A nanobody against a bacterial ArsR-type helix-turn-helix protein

The starting design was a 116-residue nanobody set against the loops and strands of a bacterial protein containing an ArsR-type helix-turn-helix domain. All structures and outcomes here were computed, and none was measured.

Target sequence: MTDKPLSADELVEALKALANPVRMQIVEWLRDQEGEFAEYEPIADRTEVGVCISHLKAKSGLAQSTVSSYMSTLERAGLVHSTRVGKWTHFKLDEERMKAVADAVSGR

Starting nanobody sequence: QVQLVESGGGLVQPGGRLRLSCAASGFTFRLYVMQWYRQSPGTERELVAAIGLRGRETDYGDSVKGRFTISRDNAKTTVYLEMNSLKPEDTATYYCSAATPREEYWGRGTQVTVSS

Backbone model:
């Protein structure tokens, strides 16, 4: 718990990562991954690993390199975590980090 | 004890067909992503095909797409690779792999040789 407070630098990195309409859209999709990705067959248990990057590509309509770059930006900011299951990379939203960012911005 | 045992390899002429099998035991098969990799001497191991838990999501290496088909039978704890239109470039040792987020197991491989 206490080792999770955001530093000023961490908060700025998170805000920079979210300052893109498409990256914000991806984050919103990941908040409701069950509903938003219902049309895609899960490769692995989404509650454990999140959404496969191929499904993020399909849903967004973006080029592979663009999706990869966006997910890397979100991951460096700590907003998503990647997990590999075989050849497939999955991304899961860090909801605790998202809450910490929201709390910091609101001035608690 | 985890075991992955590949079979079905052999010598075949160009344009031929082979069907590889990988029999799995010692773990809960339906919870693992299954894969086929291959490696020839002097090269790095490359992905041939992968299949998700329910057998519906698949992916293939570019060089085999349209010629190879991966499938799985969770009741028989076996993954298959149907190889059609074989080329000399497909010559390699083929390995079965089973993966979760936490672990990955490998078989000992089966040799496929495509030669006239």

Numbering runs sequentially along each chain, not by an antibody scheme. CDR2 lay along the target's Glu41 to Ala44 loop. Residues from CDR1, CDR2 and the framework met the target's Val85 to Trp88 stretch, while CDR3 reached its Glu48, Val49, Thr83 and Val85. Each mutant carried swaps in the nanobody and was compared with the incumbent, the best design up to that point.

The first mutant, p.Glu57Tyr, replaced a CDR2 glutamate that touched the target's Glu41 and Ile43 and hydrogen-bonded to its His55. It was a poorer predicted binder. Tyrosine lay against Ile43 and His55 without that bond, suggesting that ring contact was no substitute for a well-placed carboxylate.

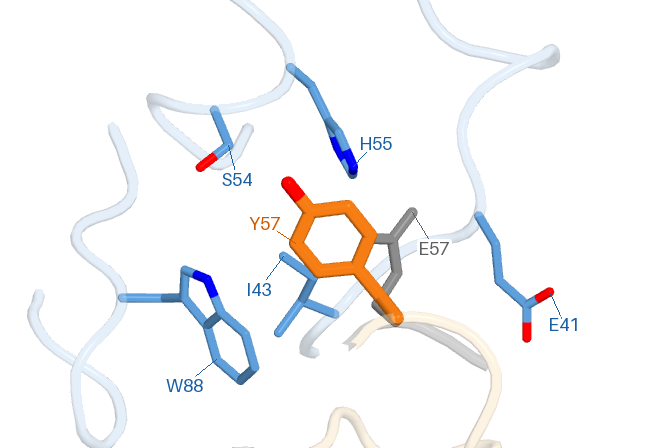
The p.Glu57Tyr swap near target Glu41, Ile43 and His55, with the old side chain gray, the new one orange and target residues blue. The close-ups each come from a single predicted structure, whose polar contacts are dashed; only those that persist from model to model count as bonds in the text.

In p.Ala50Met+p.Gly52Leu, two small CDR2 residues grew. Ala50 had rested against the target's Lys87 and Trp88, and Gly52 had grazed its Ile43 and Trp88. The pair was predicted to impair binding severely. No reliable pose emerged; crowding was plausible, but neither swap could be singled out.

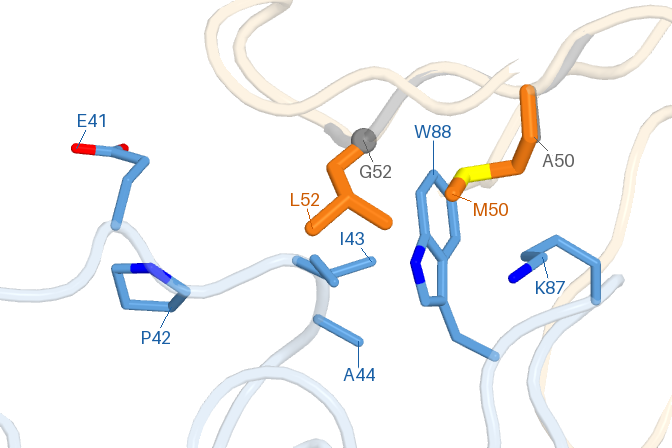
The p.Ala50Met+p.Gly52Leu mutant laid onto the earlier pose, with target Ile43, Lys87 and Trp88.

The mutant p.Val33Ala+p.Pro101Ile altered a CDR1 valine touching the target's Val85 and Trp88, and a CDR3 proline touching its Val49, Thr83 and Val85. The predicted effect was strongly negative. The binding position became uncertain, perhaps because both hydrophobic contacts around Val85 were disturbed at once.

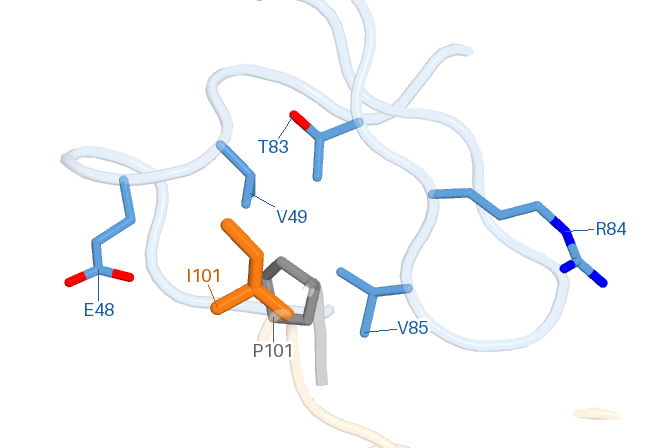
The p.Pro101Ile swap near target Val49, Thr83 and Val85.

Next came p.Leu53Ile+p.Arg56Lys in CDR2. Leu53 had touched the target's Ala44 and shared a backbone hydrogen bond with its Ile43, while Arg56 had formed a salt bridge with its Glu41. This mutant was expected to enhance affinity and became the incumbent. Ile53 kept leucine's interactions and added packing against Ile43; Lys56 touched Glu41 without a salt bridge. A closer hydrophobic fit may have helped, although the swaps were never tested apart.

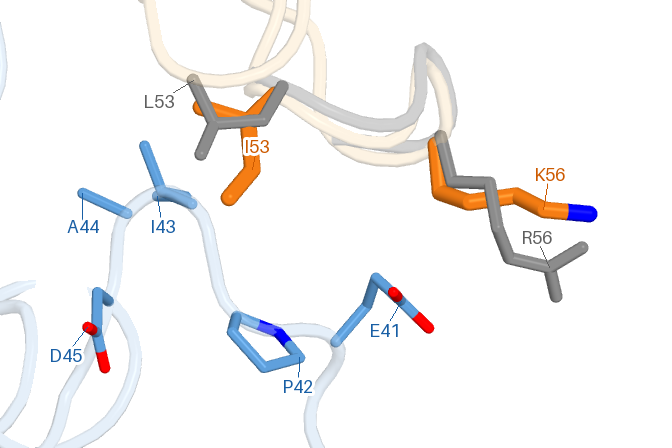
The p.Leu53Ile+p.Arg56Lys swaps beside target Glu41, Ile43 and Ala44.

With p.Arg54Lys, the change fell on a CDR2 arginine that now touched the target's Pro42 as well as forming a salt bridge with its Glu41. Predicted binding was essentially unchanged, and the incumbent stayed. Lysine retained only contact with Glu41, hinting that the salt bridge contributed little.

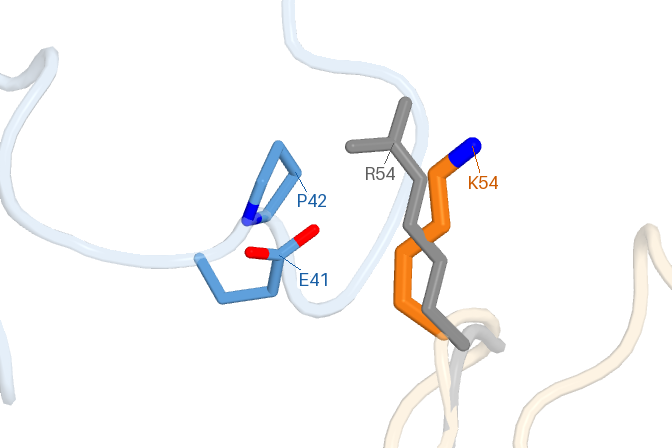
The p.Arg54Lys swap beside target Glu41 and Pro42.

The mutant p.Gly52Tyr+p.Glu57Tyr put rings in place of the glycine near the target's Ile43 and Trp88 and the glutamate bonded to its His55. It was predicted to destabilize the complex greatly. Without a dependable pose, added bulk and loss of the carboxylate both remained possible causes.

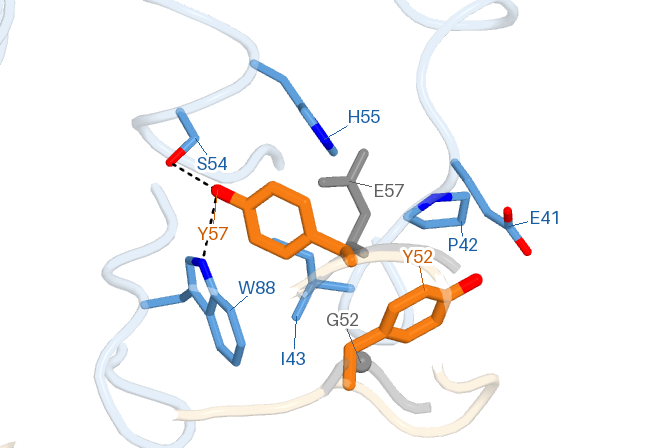
The p.Gly52Tyr+p.Glu57Tyr swaps near target Ile43, His55 and Trp88.

The single swap p.Glu57Tyr was then made in the current incumbent, where glutamate still contacted the target's Glu41, Ile43 and His55. It was expected to reduce affinity. Tyrosine touched the same residues but made no hydrogen bond to His55, and the nanobody's Arg54 lost its salt bridge. The missing hydrogen bond, common to both backgrounds, was the likelier cause.

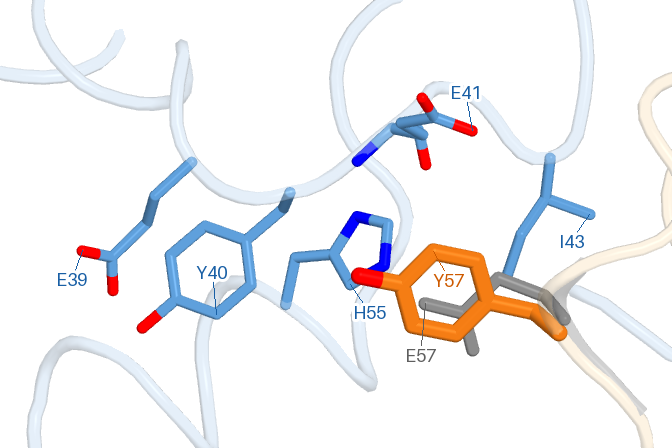
The p.Glu57Tyr swap among target Glu41, Ile43 and His55.

On its own, p.Val33Ala shortened a side chain that in the incumbent spanned the target's Ile43, Val85 and Trp88. The predicted effect was negative. Alanine reached only Trp88, and the nanobody's Arg54 lost packing against target Glu41. Removing valine's methyl groups probably left the hydrophobic patch underfilled.

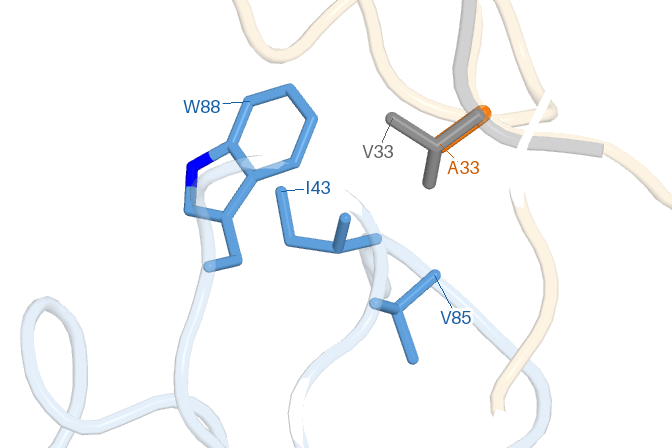
The p.Val33Ala swap facing target Ile43, Val85 and Trp88.

The swap p.Ala50Leu enlarged the alanine lying against the target's Lys87 and Trp88. The result was a far poorer predicted binder. It could not be placed with confidence, suggesting that a space suited to a methyl group could not take leucine.

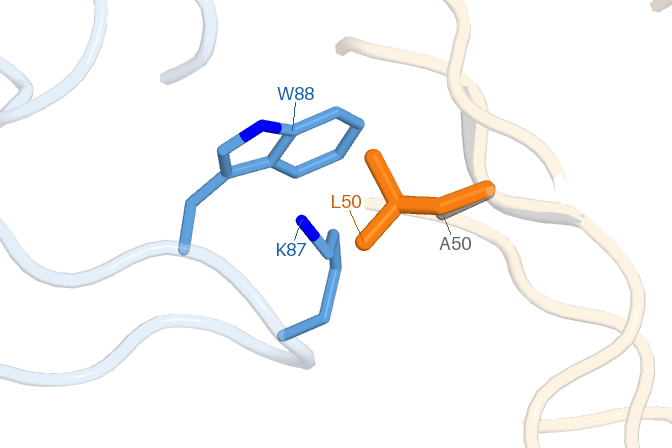
The p.Ala50Leu mutant laid onto the earlier pose, with target Lys87 and Trp88.

In p.Ala50Trp+p.Arg54His, that alanine changed together with the arginine contacting the target's Glu41 and Pro42. Affinity was expected to fall sharply. No trustworthy arrangement was found. Tryptophan's bulk was the natural suspect after the leucine result, though histidine's share remained unknown.

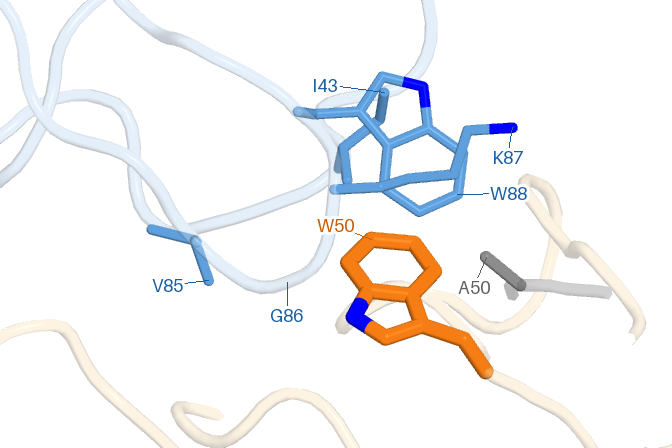
The p.Ala50Trp swap near target Val85, Lys87 and Trp88.

The mutant p.Gly52Asp placed an acidic side chain where glycine had only brushed the target's Ile43 and Trp88. It was predicted to impair binding heavily. Aspartate touched Ile43, but the nanobody's neighbouring Ile53 lost its backbone hydrogen bond and its packing against target Ile43 and Ala44. The added side chain apparently pushed the two loops out of alignment.

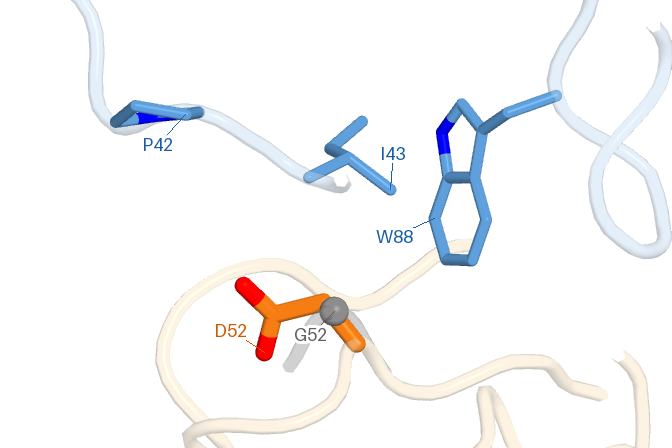
The p.Gly52Asp swap near target Pro42, Ile43 and Trp88.

The pair p.Val33Ile+p.Ile51Phe enlarged both the valine against the target's Ile43, Val85 and Trp88 and a CDR2 isoleucine in marginal contact with Trp88. The predicted effect was severely negative. The mutant had no convincing pose; either swap might have overfilled the space or shifted CDR2.

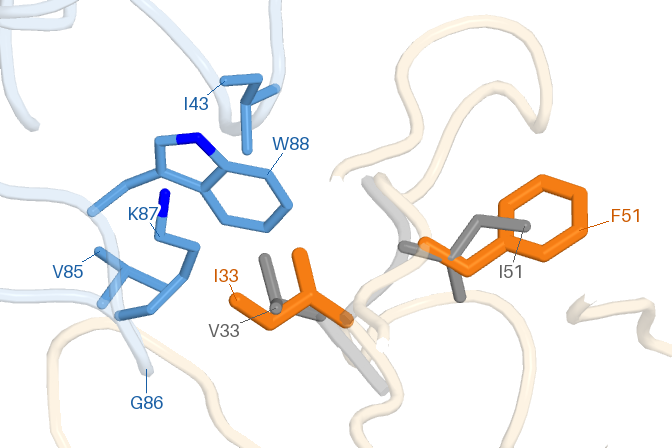
The p.Val33Ile+p.Ile51Phe swaps near target Ile43, Val85 and Trp88.

In CDR3, p.Thr100Ser removed a methyl group from a residue that skimmed the target's Arg84 and Val85. It was predicted to stabilize the complex and became the incumbent. Serine remained just as peripheral, and the nanobody's Pro101 lost contact with target Thr83, so the contacts did not explain the gain.

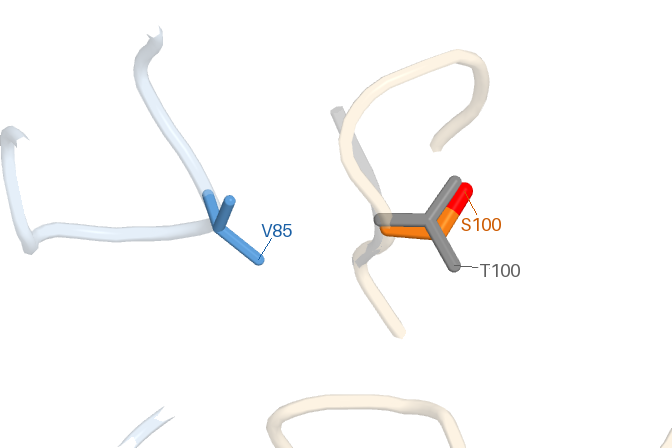
The p.Thr100Ser swap beside target Val85.

The swap p.Arg54Gly removed the side chain that touched the target's Pro42 and paired with its Glu41. This was a better predicted binder, and it took over as incumbent. Glycine scarcely met either residue, but the nanobody's Lys56 gained a backbone hydrogen bond to Glu41. Glycine's flexibility may have let CDR2 settle more favorably, and the dispensable salt bridge agreed with the lysine result.

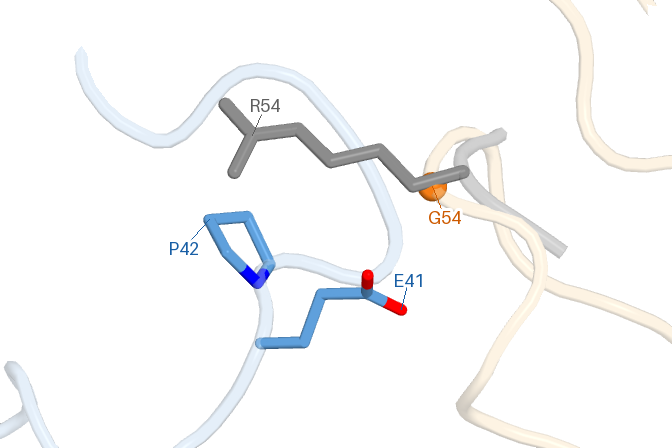
The p.Arg54Gly swap beside target Glu41 and Pro42.

With p.Gly52His, a ring replaced the glycine lightly contacting the target's Ile43 and Trp88. The mutant was expected to reduce affinity greatly. Histidine pressed against both, but the nanobody's Ile53 lost its backbone bond and its contact with target Ala44, while Val33 lost target Ile43. As with aspartate, the side chain seemed to act as a wedge.

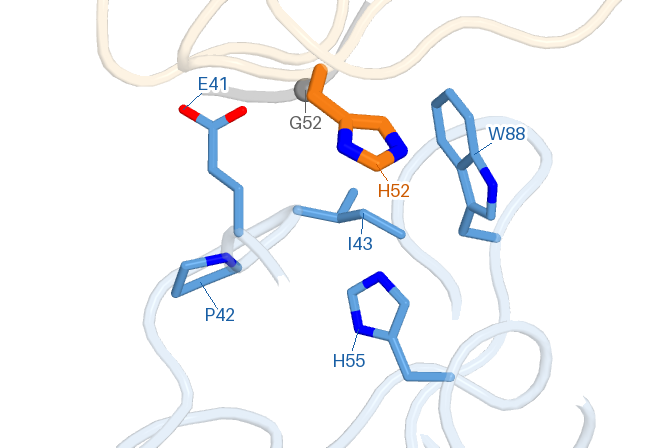
The p.Gly52His swap near target Ile43 and Trp88.

The mutant p.Ala50Tyr revisited the alanine against the target's Lys87 and Trp88. It was predicted to destabilize the complex severely. Tyrosine touched Ile43 and Trp88 and hydrogen-bonded to the latter, and the nanobody's Pro101 regained target Thr83. However, the nanobody's Gln35 lost its contact with target Gly86 and its bond to the Lys87 backbone, and Asp59 lost packing against Lys87. The ring probably displaced this turn, costing more than it added.

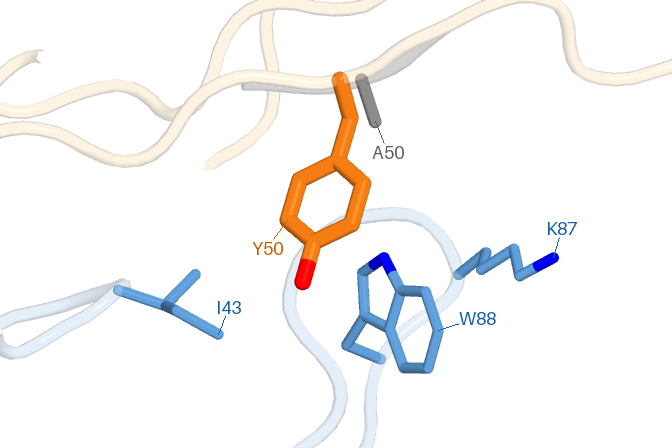
The p.Ala50Tyr swap near target Ile43, Lys87 and Trp88.

The swap p.Gly52Ile set a branched hydrocarbon at the glycine bordering the target's Ile43 and Trp88. Its predicted effect was strongly negative. Isoleucine contacted both, along with target Glu41, yet the nanobody's Val33 and Ile53 lost their packing against Ile43, and the Ile53 backbone bond disappeared. Acidic, aromatic and aliphatic side chains had all broken that bond, pointing to lack of room as the cause.

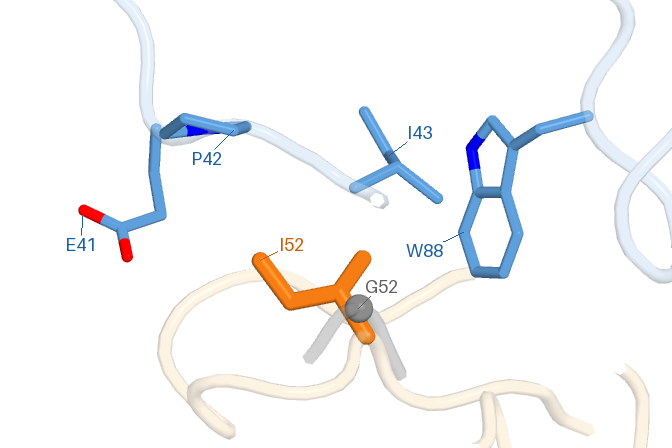
The p.Gly52Ile swap near target Glu41, Ile43 and Trp88.

The best design overall carried p.Leu53Ile+p.Arg54Gly+p.Arg56Lys+p.Thr100Ser. It was a far better predicted binder than the starting nanobody, and its interface was modelled with confidence.

Final nanobody sequence: QVQLVESGGGLVQPGGRLRLSCAASGFTFRLYVMQWYRQSPGTERELVAAIGIGGKETDYGDSVKGRFTISRDNAKTTVYLEMNSLKPEDTATYYCSAASPREEYWGRGTQVTVSS

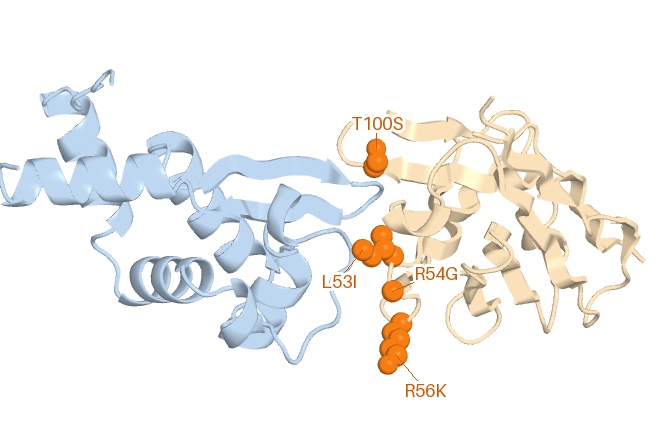
The final complex, with the target pale blue, the nanobody pale orange and side chains that differ from the start as orange spheres.

Against this target, the predictions favored a close backbone fit along the Glu41 to Ala44 loop. The nanobody's Ile53 supplied a backbone hydrogen bond to target Ile43 and hydrophobic packing, while Lys56 and Glu57 bonded to target Glu41 through backbone interactions. Salt bridges to Glu41 appeared unnecessary, and glycine was preferred at nanobody position 54. Glutamate suited position 57, where it could bond to target His55, and valine suited position 33, spanning target Ile43, Val85 and Trp88. Serine was favored over threonine at position 100 for unclear reasons.

The rest of the modelled interface rested on the nanobody's Gln35, Leu47 and Asp59 around target Lys87, Pro101 against target Val49 and Val85, and Arg102 paired with target Glu48, although none was varied alone. Above all, the predictions favored keeping the nanobody's Ala50 and Gly52 small and avoiding bulk there. Every mutant that enlarged either fared far worse, even when the new side chain made contacts of its own.